# Nanobody design review: a Paenibacillus DNA ligase

Target, an ATP-dependent DNA ligase from Paenibacillus, possibly a single domain: MKIKNFKTIDAIILGYRTEPQFGLVLGLHFKTVRYKPVGIVEFGFRVDDKRAFLEIAKQIQTRIDKKTYWIEPMLCCQIQYLERTDQHQLRTTIFKGFLFDKDPENCYWTY

Starting nanobody, numbered sequentially rather than by an antibody scheme: QVQLVESGGGLVQPGRSLRLSCAASGYILRRGYSAWYRQAPGKQRELVASIIRGGLTAYADSVKGRFTISRDNGKNTVYLQMNSLKPEDTAVYYCNVGYREYWGQGTQVTVSS

In silico complex, binder last:
């Protein structure tokens, strides 16, 4: 039996999806690329999280593309994950909470 | 320590107005999340209005056009202006700061003839 250690990172919310299930599109800053998509989180939301988020997110929607509602990147969240891929994606992500006072400019891919 | 001082509740007739206030200390409202929730007897607590950094606001459909959330950053106080009150607005109203983290004691609003 292997013991799995989740890691934690603060990510930018770039957008959301509502189908087939609610999910947040996550972004991070890299050395030369800003606001890069690094995965989607679909698990860990409490009953009220979706409603609280959607009430705000509709006001800052920029476009819809491939069923993703893209938003101005003003909001951050805390994410747990098990691993990172060679393509800089976060896998096995769990939503831990919104970080309303976190500045999106401070959400970096940690090496 | 975060402290929240709520005021403004009461008994009023339908069609009248009330203004709720929530003065915060130990939490800077300008950078964070502030909201008013309400809970009527036999119902779950529901979001009424919220305001976040940048001044973005959100409202429950049942109160849009009648209620206004606002914030005075100099006084670190969040307000709920409640106009055209209806009996259906009767509830205990709660101030929340820090996105469900800190709660006021609640203030009763009763709209009745």
């Amino acid at each position: 039996m292997k013991i799995k250690n989740f890691k934690t990172i603060d990510a930018i919310i770039l957008g959301y999806r509502t189908e087939p299930q609610f999910g947040l599109v996550l972004g991070l800053h890299f050395k030369t690329v800003r606001y890069k998509p690094v995965g989607i989180v679909e698990f860990g939301f409490r009953v009220d999280d979706k409603r609280a988020f959607l009430e705000i997110a509709k006001q800052i929607q920029t476009r819809i593309d491939k069923k993703t509602y893209w938003i101005e990147p003003m909001l951050c969240c805390q994410i747990q994950y098990l691993e990172r891929t060679d393509q800089h994606q976060l896998r096995t992500t769990i939503f831990k909470g919104f970080l309303f006072d976190k500045d999106p400019e401070n959400c970096y891919w940690t090496y | 320590q975060v402290q929240l001082v709520e005021s403004g509740g009461g008994l009023v007739q339908p069609g009248r107005s009330l203004r709720l206030s929530c003065a915060a200390s130990g939490y800077i409202l300008r950078r964070g999340y502030s909201a008013w929730y309400r809970q009527a007897p036999g119902k779950q607590r529901e979001l009424v209005a919220s305001i976040i950094r940048g001044g973005l606001t959100a409202y429950a459909d049942s109160v849009k056009g009648r209620f206004t959330i606002s914030r005075d950053n100099g006084k670190n106080t969040v307000y709920l202006q409640m106009n055209s009150l209806k009996p259906e607005d009767t509830a205990v109203y709660y101030c929340n700061v820090g996105y469900r983290e800190y709660w006021g004691q609640g203030t009763q609003v009763t709209v009745s003839s």

The site combined a helical stretch of the target, from Asp48 to Ile60, with nearby strand and loop residues, including Met74 and Phe98 through Lys102. The nanobody's Tyr33 in CDR1, Ile52 in CDR2 and Tyr99 in CDR3 converged on target Phe100, while its Arg100 formed a salt bridge with target Asp48.

All structures and binding effects here are computed and would need experimental confirmation. Each variant was built on the incumbent, the best design up to that point, and compared with it. Mutations always refer to the nanobody.

## Leu56→Tyr/Tyr99→Ile

Leu56→Tyr/Tyr99→Ile greatly weakened predicted binding. Leu56 in CDR2 had rested on target Met74, while Tyr99 had hydrogen-bonded to target Asp49 and packed against Ala52, Phe98 and Phe100. Isoleucine offers neither a ring nor a hydroxyl, but the variant could not be placed reliably, and either mutation may have been responsible.

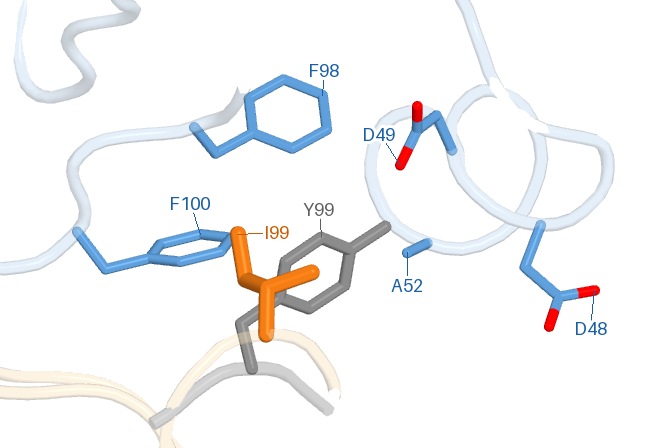
Tyr99→Ile laid onto the earlier design's pose near target Asp49, Phe98 and Phe100, with the old side chain gray, the new one orange and target residues blue. Dashes in these pictures mark polar contacts in a single prediction; the text goes by what most predictions agree on, which may be fewer bonds.

## Ile52→Val/Ala58→Ser

The Ile52→Val/Ala58→Ser variant was a weaker predicted binder than the incumbent. The shorter valine still reached target Ile56 and Phe100. Ala58 in CDR2 had packed against target Glu55, whereas serine only grazed Glu55 and Gln59. Looser packing at either position could explain the decline.

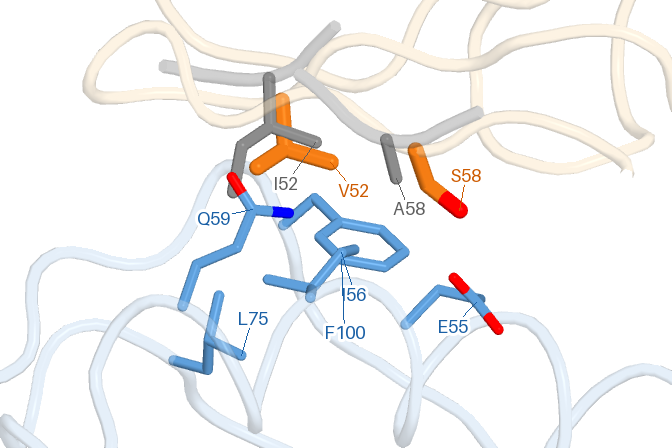
Ile52→Val/Ala58→Ser with target Glu55, Ile56, Gln59 and Phe100.

## Thr57→Ser/Ala58→His

With Thr57→Ser/Ala58→His, the computed verdict was severe impairment. The backbone of Thr57 in CDR2 had hydrogen-bonded to target Gln59, next to Ala58's contact with Glu55. No dependable pose emerged. Histidine may have been too bulky so close to the helix, though its effect was not separated from serine's.

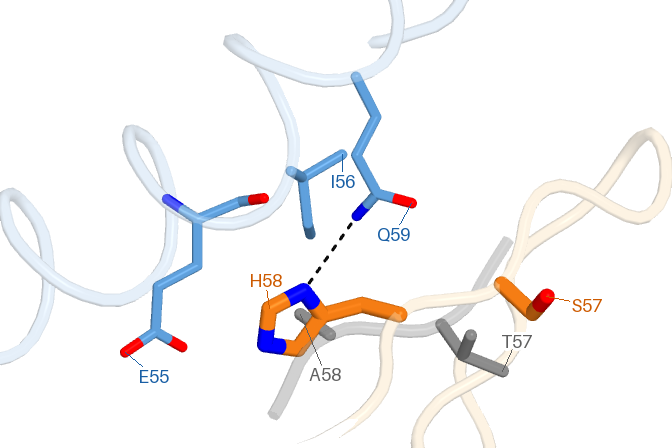
Thr57→Ser/Ala58→His with target Glu55, Ile56 and Gln59.

## Leu56→Ile

Following Leu56→Ile, predicted binding was greatly enhanced. Isoleucine kept the contact with target Met74 and also reached Ile60, suggesting that branching nearer the backbone suited this hydrophobic patch.

Elsewhere, binder Tyr33 gained packing on target Ile56, binder Ile52 reached target Leu75, and the backbone of binder Gly32 bonded to target Asp101. The Thr57 bond to target Gln59 was lost. This variant became the incumbent.

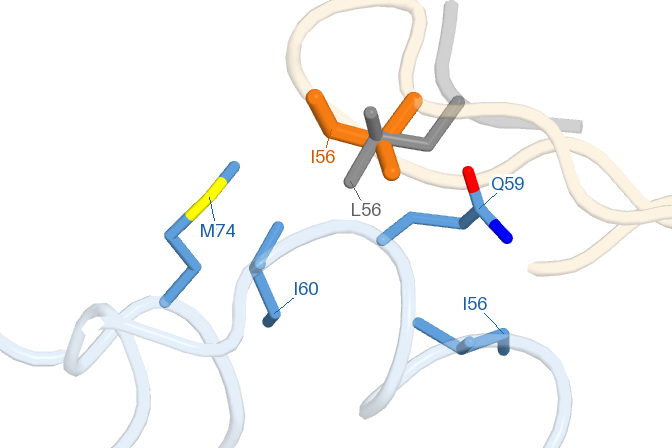
Leu56→Ile with target Ile56, Gln59, Ile60 and Met74.

## Gly98→Arg

As a result of Gly98→Arg, predicted affinity held about level. Neither residue at this CDR3 position made a lasting target contact. Binder Tyr27 gained packing on target Asp101 and the Thr57 bond returned, while the contacts just gained by Gly32, Tyr33 and Ile52 disappeared. The incumbent stayed.

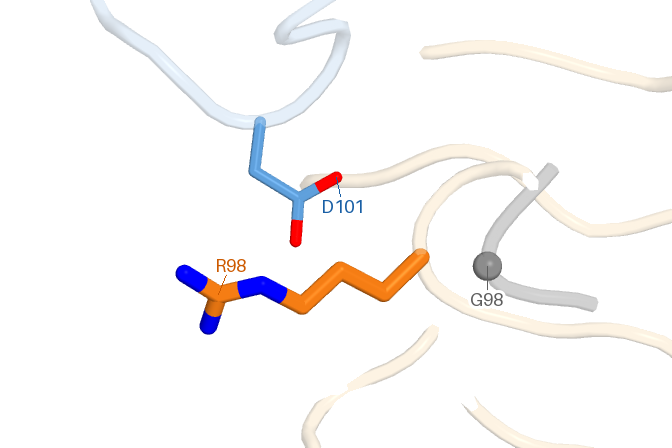
Gly98→Arg with target Asp101.

## Tyr33→Asn/Ser50→Asp

Tyr33→Asn/Ser50→Asp sharply weakened modelled binding. Tyr33 had packed on target Ile56 and Phe100, and Ser50 in CDR2 had just brushed that same isoleucine. The variant had no trustworthy pose. Removing a ring and introducing a charge beside hydrophobic residues were both plausible costs.

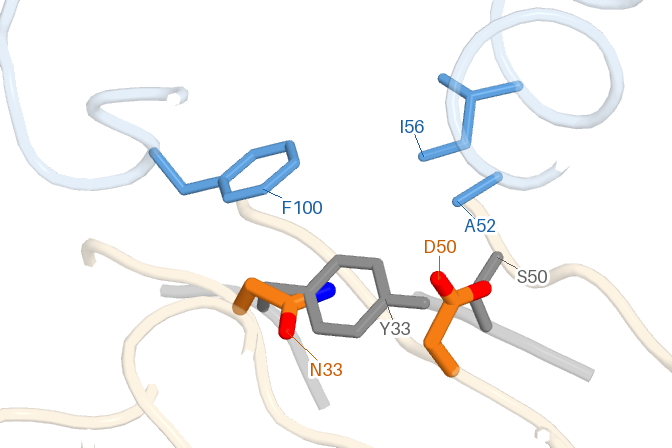
Tyr33→Asn/Ser50→Asp with target Ala52, Ile56 and Phe100.

## Ser50→Val

The Ser50→Val variant was a much weaker predicted binder. Valine packed on target Ile56 more fully than serine had, and binder Tyr27 gained contact with target Asp101. However, binder Gly32 lost its bond to Asp101, Arg53 its bond to the target Phe100 backbone, and Ile52 its contact with target Leu75. The branched, nonpolar side chain may have gained local packing by unsettling its neighbours.

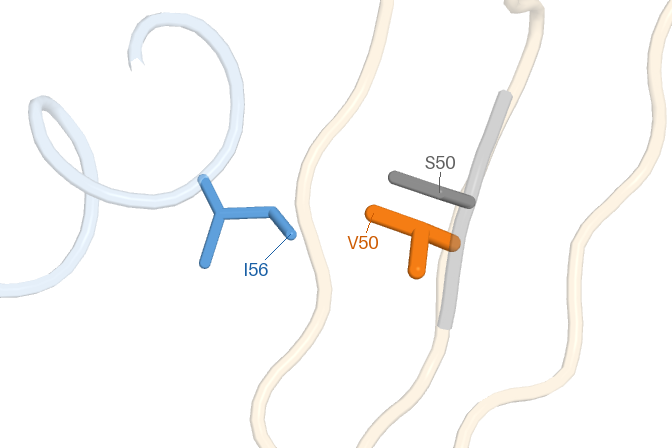
Ser50→Val with target Ile56.

## Tyr33→Met

For Tyr33→Met, the computed verdict was marked impairment. Tyrosine had lain against target Ile56 and Phe100, and with methionine no reliable complex was found. Hydrophobicity alone was apparently insufficient, perhaps because a flexible chain could not replace the flat ring.

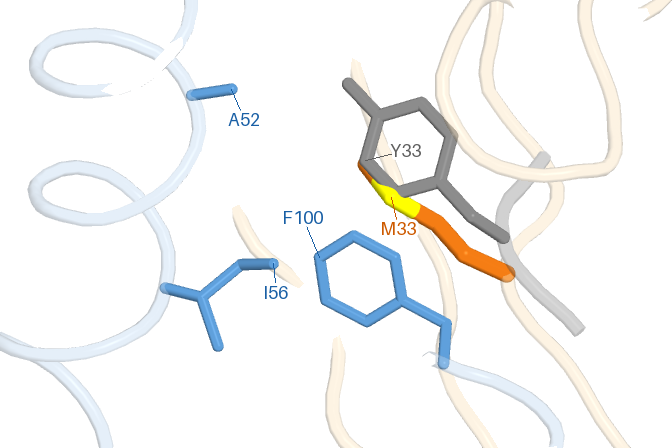
Tyr33→Met with target Ala52, Ile56 and Phe100.

## Ile52→Val

Following Ile52→Val alone, predicted binding was reduced. Valine retained target Ile56 and Phe100 but fell short of Leu75. Binder Tyr33 also lost its contact with target Ile56, although the Thr57 bond returned. Both valine variants were consistent with isoleucine's extra carbon helping to fill this space.

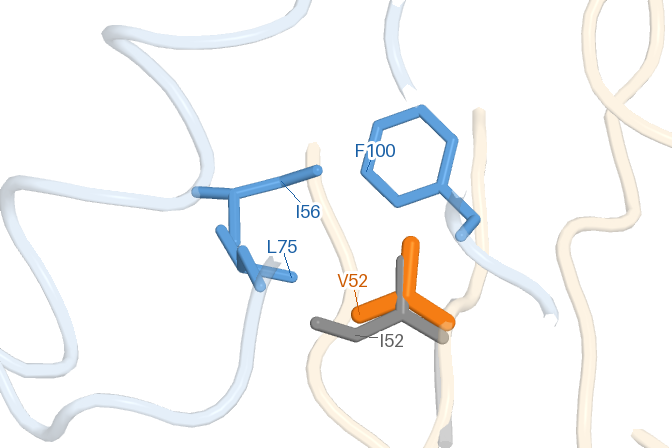
Ile52→Val with target Ile56, Leu75 and Phe100.

## Ser50→Asn/Gly98→Arg

As a result of Ser50→Asn/Gly98→Arg, predicted affinity increased. Where serine had only brushed target Ile56, asparagine packed against it and hydrogen-bonded to the backbone of target Ala52. Arg98 merely skimmed target Asp101. Since Gly98→Arg alone had been neutral, Asn50 was the likelier source of the gain. Its uncharged amide can donate a hydrogen bond, which the side chains of valine and ionized aspartate cannot.

Binder Arg53 gained a bond to the target Met74 backbone, and framework Lys64 a salt bridge with target Glu55. The Thr57 bond returned, and Gly32, Tyr33 and Ile52 lost the same contacts as with Arg98 alone. Both mutations entered the incumbent.

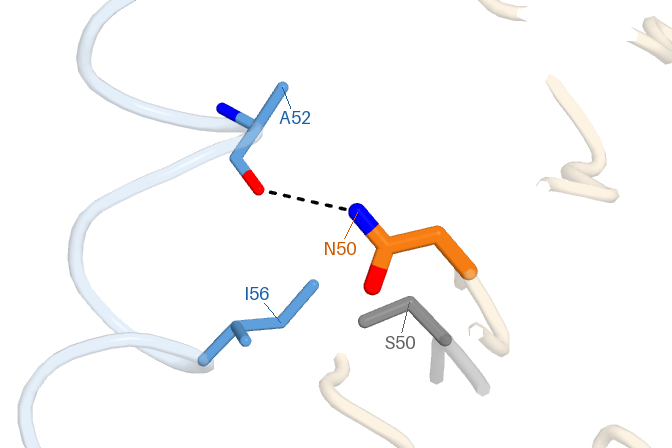
Ser50→Asn with target Ala52 and Ile56.

## Ile52→Leu/Tyr59→Gly

Ile52→Leu/Tyr59→Gly greatly weakened predicted binding. Leucine still packed on target Ile56 and Phe100, and position 59 in CDR2 remained marginal to target Glu55. Binder Asp61 came near the like-charged Glu55, and binder Arg100 lost packing on target Arg46. These modest changes did not readily explain so large a drop, though glycine may have loosened the backbone.

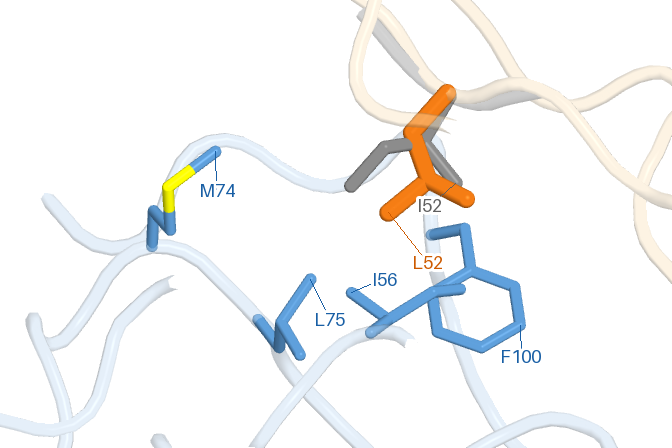
Ile52→Leu with target Ile56, Met74, Leu75 and Phe100.

## Tyr27→Phe/Tyr33→Gln

The Tyr27→Phe/Tyr33→Gln variant was a far weaker predicted binder. Tyr27 in CDR1 had packed on and hydrogen-bonded to target Asp101, which phenylalanine, lacking the hydroxyl, only grazed. Gln33 kept contact with target Phe100 but lost Tyr33's backbone bond to Asp101.

The bonds from binder Asn50 to the target Ala52 backbone, and from Arg53 to the Met74 and Phe100 backbones, also vanished. A new salt bridge from binder Arg98 to Asp101 evidently did not compensate.

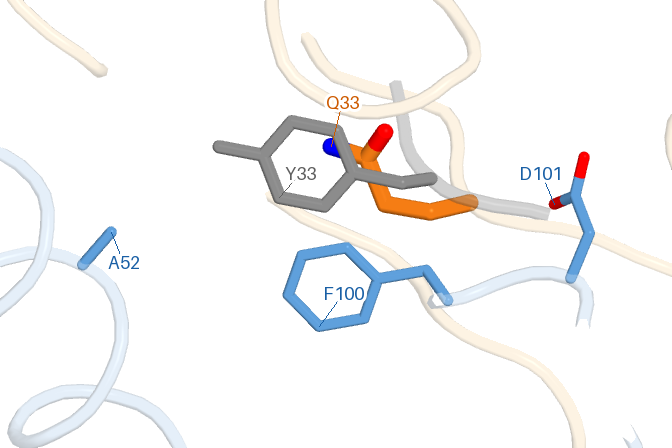
Tyr33→Gln with target Ala52, Phe100 and Asp101.

## Tyr33→Trp/Tyr99→Gln

With Tyr33→Trp/Tyr99→Gln, the computed verdict was severe impairment. Both new residues touched target Phe100, but Trp33 lacked the backbone bond to Asp101, and Gln99 gave up target Asp49, Ala52 and Phe98. The same Asn50 and Arg53 bonds were lost, although binder Ile56 gained packing on target Ile60. The cost could not be divided between the mutations.

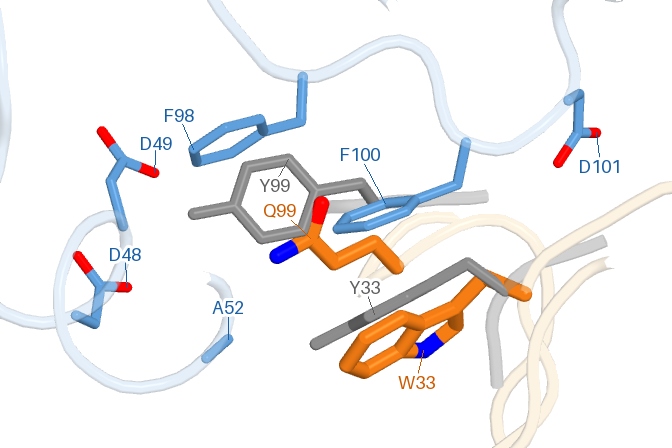
Tyr33→Trp/Tyr99→Gln with target Asp49, Ala52, Phe98, Phe100 and Asp101.

## Tyr99→Trp

Following Tyr99→Trp, predicted binding was greatly reduced. Tryptophan preserved the packing on target Ala52, Phe98 and Phe100, but not the hydrogen bond to Asp49. The Asn50 and Arg53 bonds again disappeared, while binder Ile56 reached target Ile60 and Arg98 paired with target Asp101. The position seemed to need tyrosine's particular size and hydroxyl, beyond aromatic character alone.

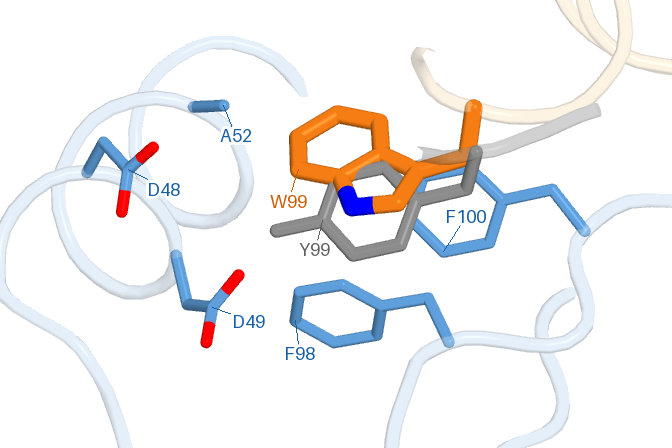
Tyr99→Trp with target Asp49, Ala52, Phe98 and Phe100.

## Tyr99→Phe/Arg100→Ala

As a result of Tyr99→Phe/Arg100→Ala, predicted affinity fell steeply. The pair removed the hydroxyl that bonded to target Asp49 and the charge that paired with Asp48. Binder Arg100 had also packed on target Arg46 despite their like charges. No convincing pose remained, suggesting that at least one of these CDR3 side chains was an important anchor.

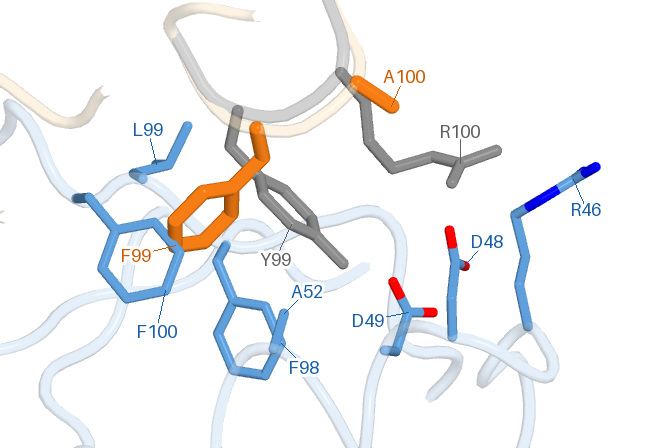
Tyr99→Phe/Arg100→Ala laid onto the earlier design's pose near target Arg46, Asp48, Asp49 and Phe100.

## Gly54→Phe/Tyr59→Leu

Gly54→Phe/Tyr59→Leu strengthened predicted binding. Gly54 in CDR2 had made no persistent contact, whereas phenylalanine packed on target Met74, whose sulfur-containing side chain suits an aromatic partner. Binder Arg53 and Ile56 gave up their contacts with that residue. Leu59, like tyrosine, only grazed target Glu55. The new ring was a plausible explanation, but neither mutation was tried alone. Both were kept.

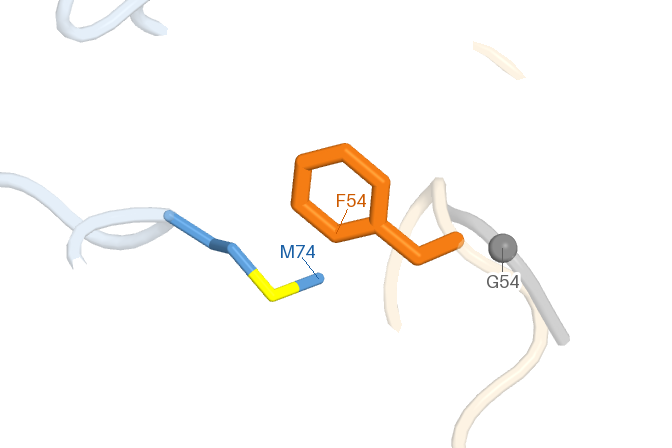
Gly54→Phe with target Met74.

## The resulting design

The best design overall: QVQLVESGGGLVQPGRSLRLSCAASGYILRRGYSAWYRQAPGKQRELVANIIRFGITALADSVKGRFTISRDNGKNTVYLQMNSLKPEDTAVYYCNVRYREYWGQGTQVTVSS

It carried Ser50→Asn, Gly54→Phe, Leu56→Ile, Tyr59→Leu and Gly98→Arg, and was predicted to bind far better than the starting nanobody, with a confidently modelled interface. Binder Ile56 now lay against target Ile56 and Gln59, and framework Leu47 against target Arg51 and Ala52.

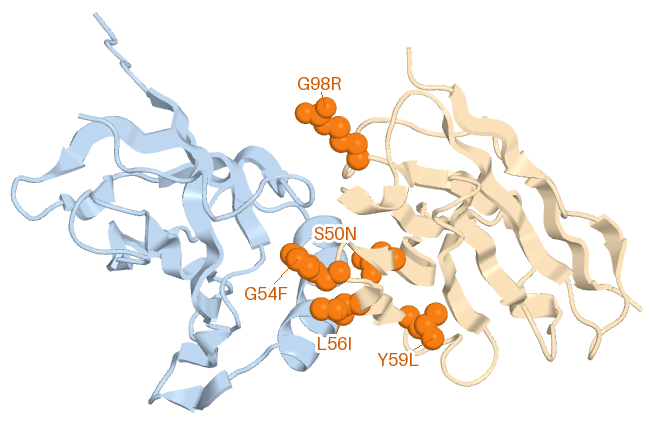
The whole final complex, with the target pale blue, the nanobody pale orange and side chains that differ from the start as orange spheres.

## What this target wants from a binder

The predictions favored a closely fitted core around target Phe100, made of binder Tyr33, Ile52 and Tyr99, with the last also bonding to target Asp49. Every variant that altered one of these fared worse, including single changes to Met33, Val52 and Trp99.

In CDR2, they favored isoleucine over leucine at 56, a neutral hydrogen-bond donor at 50 facing the target Ala52 backbone, and possibly an aromatic at 54 over target Met74. Less directly, they supported keeping Thr57 and a small Ala58 against the helix. The modelled polar anchors worth preserving were binder Arg53 to the backbones of target Phe100 and Lys102, Arg100 to target Asp48, and Lys64 to target Glu55.

The predictions argued against valine at 50 and cast doubt on aspartate there, histidine at 58 and glycine at 59, which were tried only in pairs. Position 98 tolerated arginine, but new packing or a new salt bridge did not rescue variants that lost the hydrogen bonds around the core.